Engineer: The target is a peptidyl-prolyl cis-trans isomerase from Actinomycetes: MATSGTVTFTLAMTGGDVTITGDRAKTPCTLNSFESLAEQKYFDGTKCHRLADSGMFMVQCGDPTGTGRGGPGYQFADELTGTETYPAGTVAMANSGPDTNGSQFFIVYGDTSLAPNYTVFGTVDAASLKVIEKMASEGHDDSWGDGTGKPKNAFEIKSVSSPRP

The starting design is an 80-residue minibinder: DEEPKEYPKGIPMIPEQIKALLKKGREALKEGDKEKLKELRLLLVYEKYYYKRLGEREKEAEIAEHVKEFDEMIREVDAQ

Modelled complex:
Amino acid sequence: MATSGTVTFTLAMTGGDVTITGDRAKTPCTLNSFESLAEQKYFDGTKCHRLADSGMFMVQCGDPTGTGRGGPGYQFADELTGTETYPAGTVAMANSGPDTNGSQFFIVYGDTSLAPNYTVFGTVDAASLKVIEKMASEGHDDSWGDGTGKPKNAFEIKSVSSPRP
Amino acid sequence: DEEPKEYPKGIPMIPEQIKALLKKGREALKEGDKEKLKELRLLLVYEKYYYKRLGEREKEAEIAEHVKEFDEMIREVDAQ
């Protein structure tokens, strides 16, 4: 498992490319898992299934079932410093409590204040944020009932590519 | 209530989202929509156990009170 260096993942999405850049020294296990899932084509054909566009500004992706319950059949520990913040451009793992990371992740596209309980494993650039904002621009269907829901303009992850060692 | 065996992964609710959820609950009650009440209640159950796993006892208890509110609404629909 690589523990140093920068890794870049390009998600080819319906509305354009989203490029996630991570630092292996900060979150080696999270990046190893994401890279492994990308190599297995785990994300191919998945849609982003949950959008928050009020109070919090993020889109959640990485669940082949689209239900929020899907994952790769394993969970792994958080990689947290306790100082994490979630400004626009942050890519972090979704979870259901401590040490429950699977495959689901979220991309922050606007000012979002969260407790530092979500492993930050990457950032996206401004061009990528415009792609995410395009997905968010039509809002959501409130299908979760809590002011979040499936994006009305949900993007599919068609493929994930990365420079190979 | 038993702890759910499976949880959706996600982002915790902020106060504005909890308020929105409660408003939707009161609307579902007016419409007699028991299934909607159950769906909304389940979201709060997930939130309660999220805080329990974090050791956030005060927040867990606050959410538990909201779960009780939905139990009362469901009983009210059943009494109609």

Where do they meet?

Analyst: A binder loop, Tyr7 to Ile14, runs past target Arg69, Gln60 and Asn95 and over a hydrophobic patch formed by target Met56, Met58 and Leu114. The binder's first helix meets the target loop carrying Asp142 and Asp146, and its second reaches target Ser96 and Tyr118. All structures and binding outcomes here come from computation, not measurement.

Engineer: What does G10Q do? Binder Gly10 makes a backbone hydrogen bond with target Asn95.

Analyst: The ranking is essentially unchanged. Glutamine keeps that bond, which needs no side chain. The starting design remains the parent, which changes only when a design ranks higher.

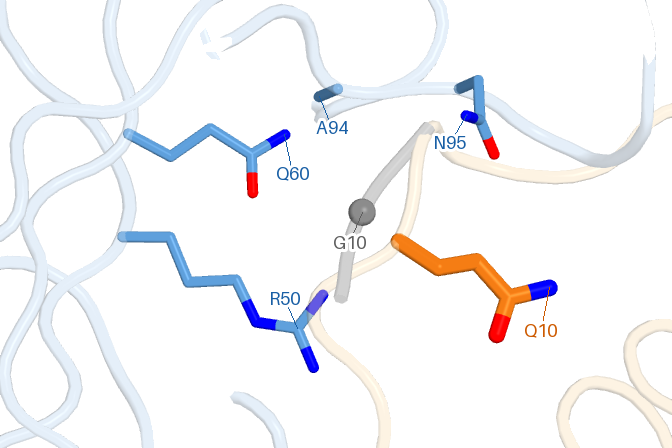
G10Q near target Gln60 and Asn95, with the old residue gray, the new one orange and target residues blue. The close-ups each come from a single predicted structure, whose polar contacts are dashed; only those that persist from model to model count as bonds in the text.

Engineer: And I11P with A20I? Binder Ile11 rests on target Met56, Met58 and Leu114, while Ala20 has no lasting contact.

Analyst: A predicted gain, and both carry forward. Pro11 keeps those contacts, adds target Phe106 and hydrogen-bonds through its backbone to target Arg50. Ile20 reaches target Gly147. Proline plausibly suits this enzyme's hydrophobic pocket, but either replacement could be responsible.

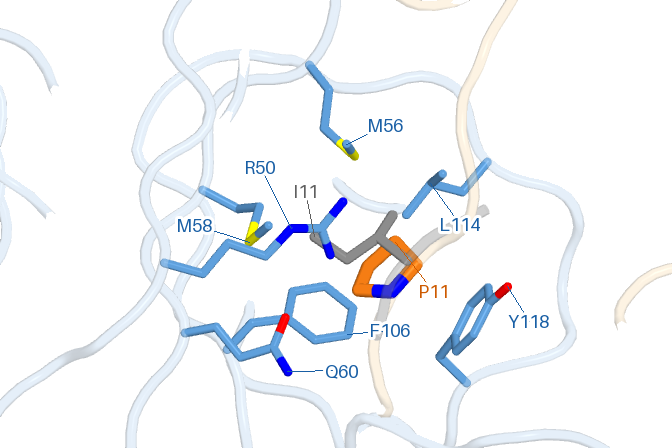
I11P among target Arg50, Met56, Met58, Phe106 and Leu114.

Engineer: What about E6D with R53M? Binder Glu6 grazes target Arg69, and Arg53 hydrogen-bonds to the backbone of target Ser96.

Analyst: That design ranks lower. Asp6 settles against target Arg69, but Met53 only brushes target Ser96 to Pro98. Losing arginine's hydrogen bond may contribute.

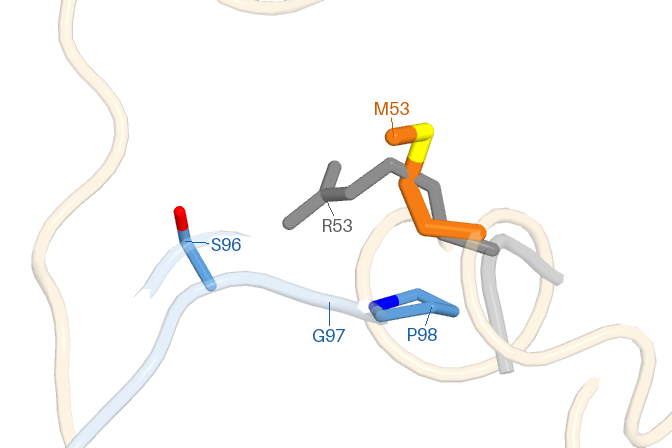
R53M beside target Ser96, Gly97 and Pro98.

Engineer: Binder Leu43 lies against target Gly145. How does L43D fare?

Analyst: The calculation disfavors it. Asp43 hardly reaches target Trp144, and its negative charge probably sits poorly beside an already acidic loop.

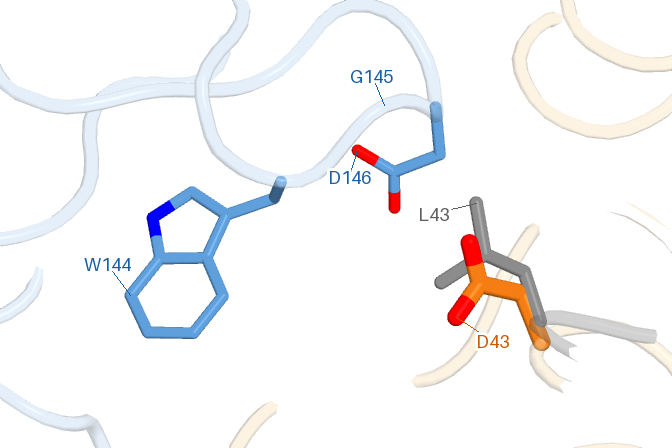
L43D beside target Trp144, Gly145 and Asp146.

Engineer: Take Y7L with K9A. Binder Tyr7 now only skims target Arg69 and Ser96. Lys9 hydrogen-bonds to target Gln60, Gly68 and Thr100 and touches target Ala94, Asn95 and Gln104.

Analyst: This ranks higher and becomes the parent. Ala9 gives up target Thr100 and Gln104 but keeps its backbone bonds. New hydrogen bonds link binder Leu7, Gly10 and Tyr50 to target Ser96, Gln60 and Asn95, respectively. Together, the replacements may let the loop seat better.

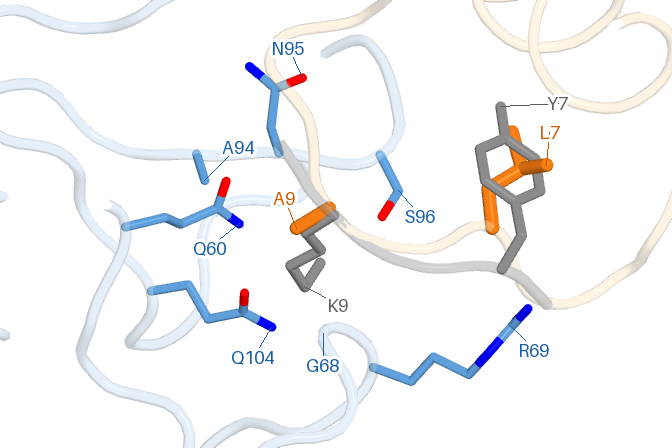
K9A and Y7L near target Gln60, Gly68, Asn95 and Ser96.

Engineer: What of E6M, where the glutamate only grazes target Arg69?

Analyst: It gives a predicted loss. Met6 leans on target Arg69, and binder Arg53 adds target Gly97, so the contacts don't explain the drop.

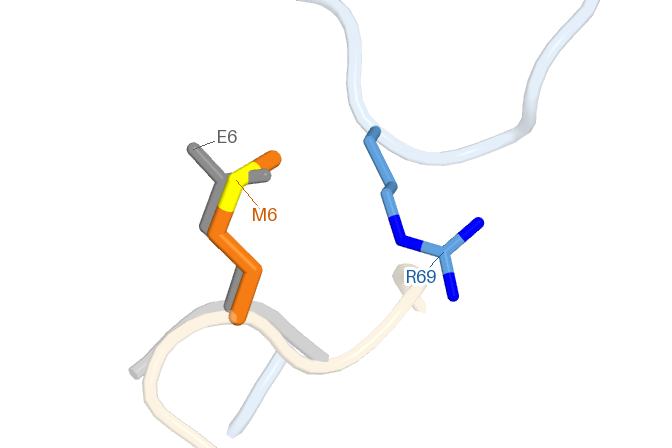
E6M beside target Arg69.

Engineer: And A9L with R53T? Binder Ala9 sits against target Ala94 and Asn95, and Arg53 bonds to target Ser96.

Analyst: The predicted loss is large. Thr53 keeps that bond and Leu9 adds target Ser96 and Gln104, but binder Leu7 and Gly10 lose their bonds to target Ser96 and Gln60, and Pro11 leaves target Met58. Branched bulk at position 9 may displace the loop, though its effect isn't isolated.

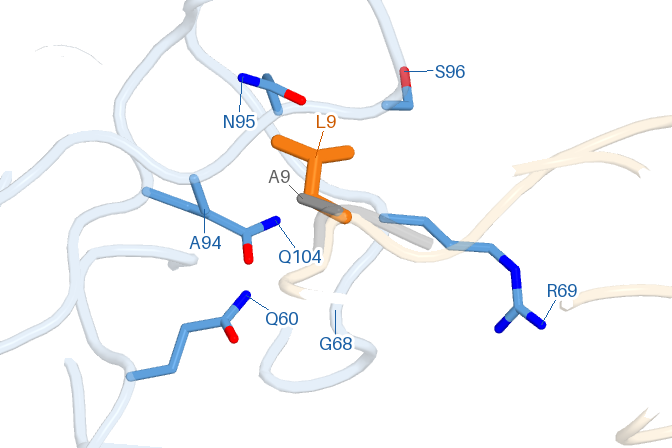
A9L among target Ala94, Asn95, Ser96 and Gln104.

Engineer: How about P11D with K24Q? Binder Pro11 occupies the hydrophobic pocket, while Lys24 forms a salt bridge with target Asp142 and bonds to target Gly145.

Analyst: It ranks far lower, and the binder cannot be placed reliably, so its contacts are unknown. Burying a charge and removing a salt bridge could each be costly.

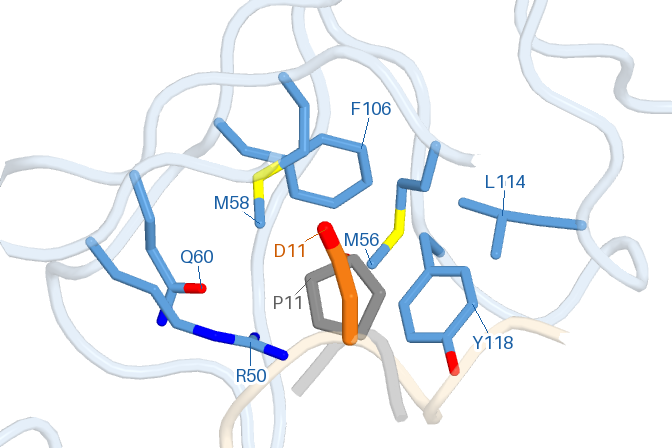
P11D laid onto the parent's pose, among target Arg50, Met56, Phe106 and Leu114.

Engineer: Binder Glu16 touches target Gly55. What happens with E16N?

Analyst: The design ranks lower. Asn16 makes no lasting contact, and binder Gln17 and Gly10 lose hydrogen bonds to target Ser54 and Gln60. The shorter side chain may fail to steady this edge.

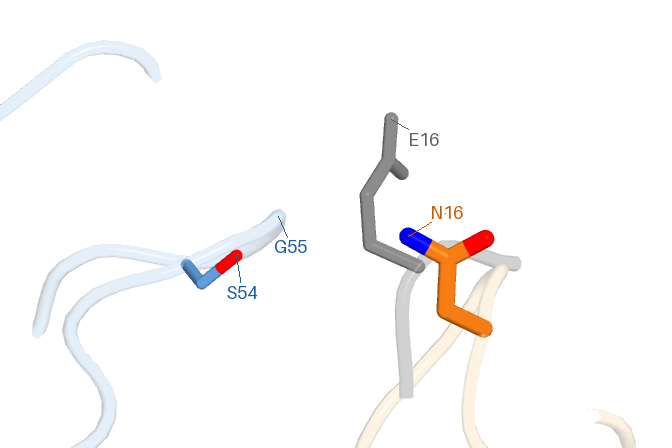
E16N beside target Ser54 and Gly55.

Engineer: And G10Q with P11I? Binder Gly10 bonds to target Gln60 and Asn95, and Pro11 bonds to target Arg50 from the pocket.

Analyst: The pair is disfavored by the calculation. Ile11 still fills the pocket, but the bonds from these positions to target Gln60 and Arg50 disappear. Poorer backbone anchoring may be the cause.

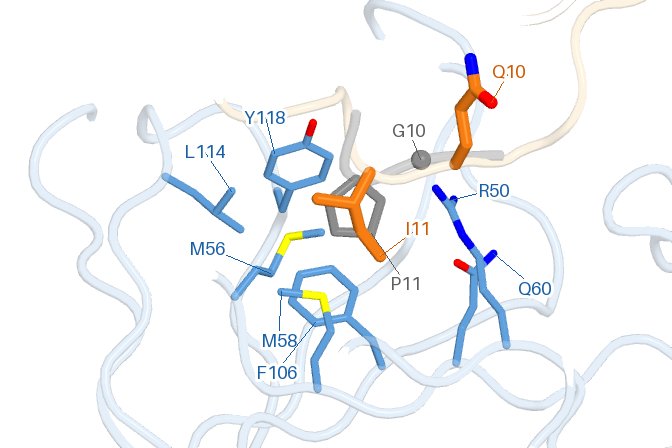
P11I and G10Q near target Arg50, Gln60 and Phe106.

Engineer: What does Y50H do? Binder Tyr50 hydrogen-bonds to target Asn95 and Tyr118 and rests against target Ser96.

Analyst: It brings a predicted gain and is kept. His50 holds on to target Ser96 and the Asn95 backbone but releases Tyr118, while binder Gln17 reaches target Thr148. The smaller ring may fit better, but several hydrogen bonds vanish elsewhere, so the contacts offer no clear explanation.

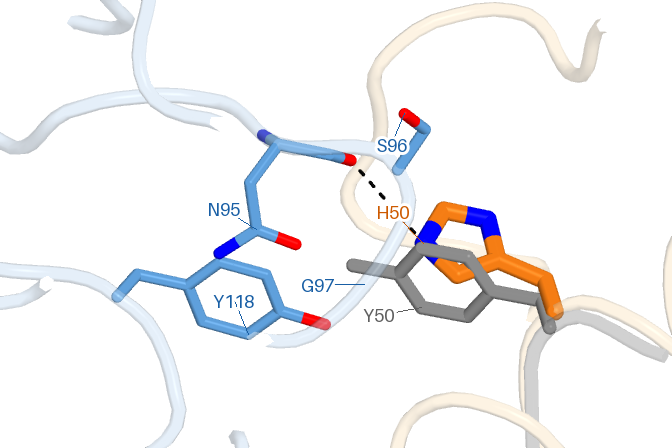
Y50H near target Asn95, Ser96 and Tyr118.

Engineer: Consider P8L with E56Q. Binder Pro8 lies against target Arg69, and Glu56 hydrogen-bonds to target Asn117.

Analyst: The calculation strongly disfavors this. Gln56 keeps the bond, but Leu8 shifts to target Arg50, Gly68 and Trp144, and binder Ala9 loses target Ala94. Proline may hold the loop in shape, although the lost charge at position 56 could also matter.

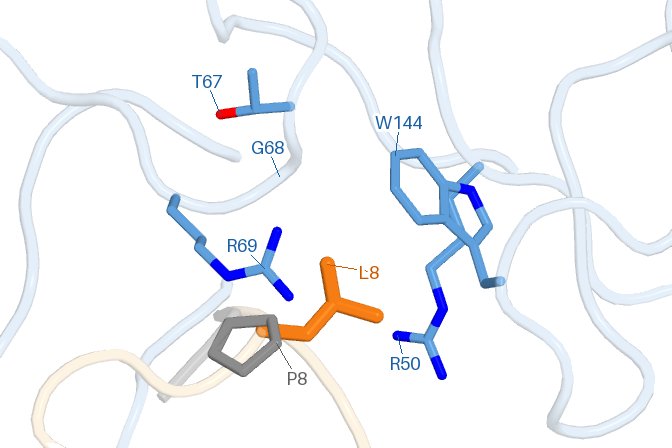
P8L among target Arg50, Gly68, Arg69 and Trp144.

Engineer: And H50T with E56N? Binder His50 meets target Asn95 and Ser96, and Glu56 meets target Asn117.

Analyst: A predicted loss. Neither new residue stays in contact with the target, probably because both are too short.

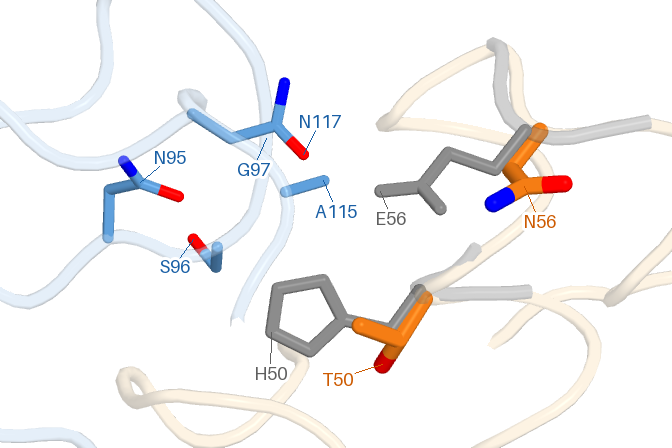
H50T and E56N near target Asn95, Ser96 and Asn117.

Engineer: How does L7R with P8Q fare? Binder Leu7 skims target Arg69 and Ser96, and Pro8 rests on that arginine.

Analyst: It ranks far lower despite new contacts. Arg7 meets target Ser96, Gln8 bonds to the backbone of target Thr67, and binder Glu6 forms a salt bridge with target Arg69. This again suggests that Pro8's rigidity matters, without isolating it.

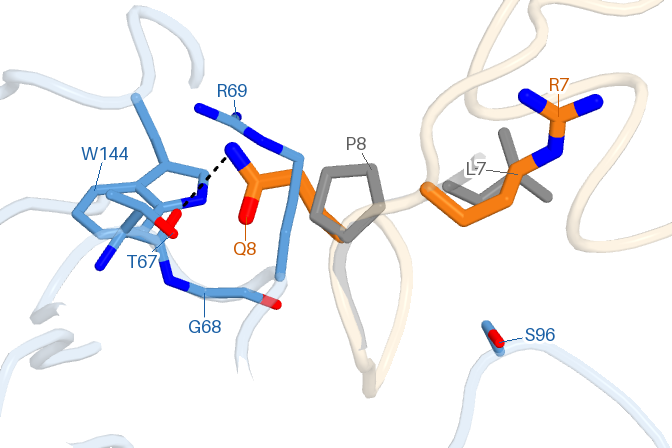
P8Q and L7R near target Thr67, Arg69, Ser96 and Trp144.

Engineer: What about E56R alone, at the glutamate bonded to target Asn117?

Analyst: That is disfavored by the calculation. Arg56 only brushes target Ala115 and Asn117, and the missing hydrogen bond is a likely reason.

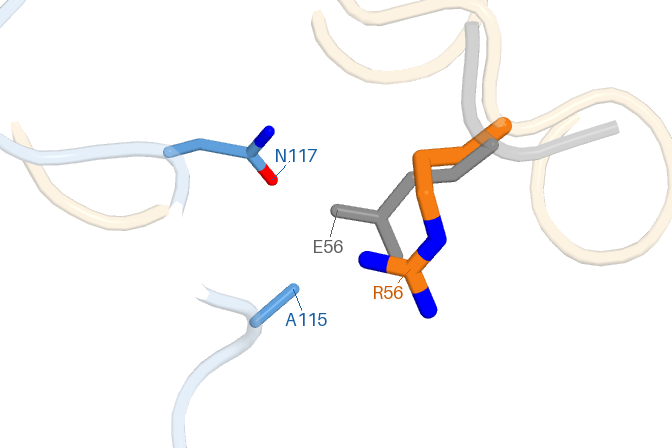
E56R beside target Ala115 and Asn117.

Engineer: And P11I with I14D? Binder Pro11 sits in the pocket, bonded to target Arg50, and Ile14 covers target Gly55 and Met56.

Analyst: It ranks about level, so the parent stays. Ile11 loses the bond but adds target Met58 and Tyr118, and Asp14 keeps the old contacts. Extra packing may offset the lost bond, so proline appears replaceable in this setting.

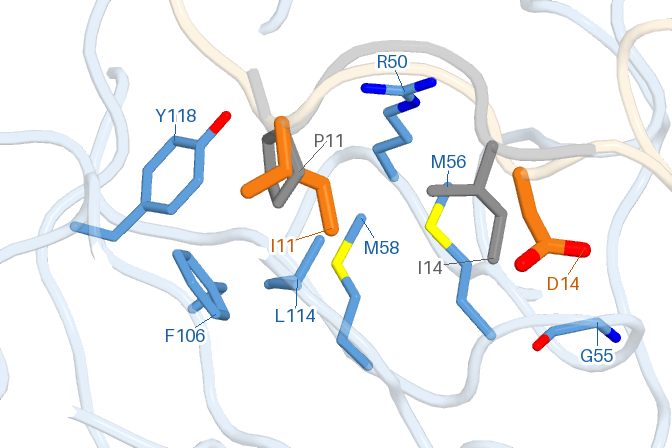
P11I and I14D near target Arg50, Gly55, Met56 and Tyr118.

Engineer: What does L43N do, with binder Leu43 still against target Gly145?

Analyst: The design ranks higher and becomes the parent. Asn43 lies against target Trp144 and hydrogen-bonds to its backbone. Binder Ile20 and Leu40 gain contacts along that loop, though Lys24 loses its bond to target Gly145. Unlike aspartate, the neutral amide can donate a hydrogen bond and avoids charge repulsion, which may explain their opposite outcomes.

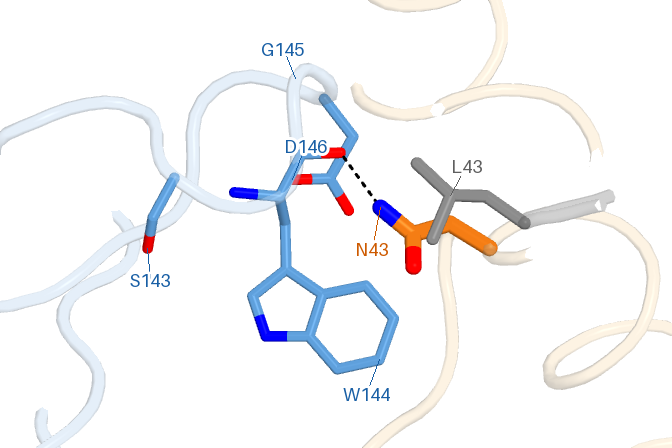
L43N beside target Ser143, Trp144, Gly145 and Asp146.

Engineer: And I14T with H50Y? Binder Ile14 covers target Gly55 and Met56, and His50 meets target Asn95 and Ser96.

Analyst: The result is a predicted loss. Thr14 only grazes its partners, while Tyr50 regains target Tyr118. This agrees with the earlier preference for histidine, though looser packing at position 14 may contribute.

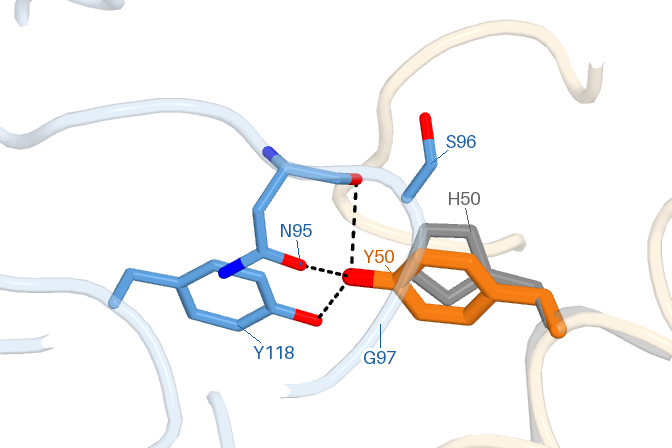
H50Y near target Asn95, Ser96 and Tyr118.

Engineer: Which design is best overall?

Analyst: The one carrying Y7L, K9A, I11P, A20I, L43N and Y50H. It ranks far higher than the start, with a confidently predicted interface: DEEPKELPAGPPMIPEQIKILLKKGREALKEGDKEKLKELRLNLVYEKYHYKRLGEREKEAEIAEHVKEFDEMIREVDAQ

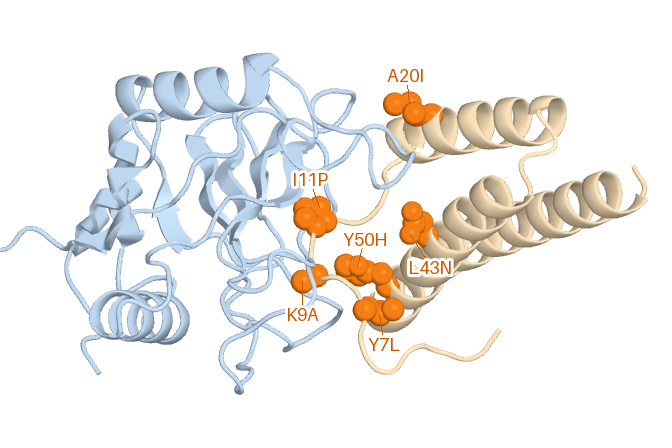
The final complex, with the target pale blue, the binder pale orange and side chains that differ from the start as orange spheres.

Engineer: So what does this target want from a binder?

Analyst: The predictions favor a loop whose backbone bonds to target Arg50, Gln60, Gly68 and Asn95. It has proline at binder position 8, a small residue at 9, and proline at 11 against target Met56, Phe106 and Leu114, with isoleucine sometimes tolerated there. These preferences come from paired replacements, so they are tentative.

Single replacements give firmer support to binder Glu16 beside target Ser54 and Gly55, the neutral amide of Asn43 at target Trp144, His50 at target Asn95, and Glu56 at target Asn117. In the best model, hydrophobic binder Ile20 and Leu21 also line the acidic loop, and Lys24 pairs with target Asp142.

The calculation disfavors aspartate at binder position 43, shortened side chains that lose their partners at 16, 50 and 56, and the designs that remove Pro8 or put a charge at 11. Extra contacts alone do not ensure a predicted gain.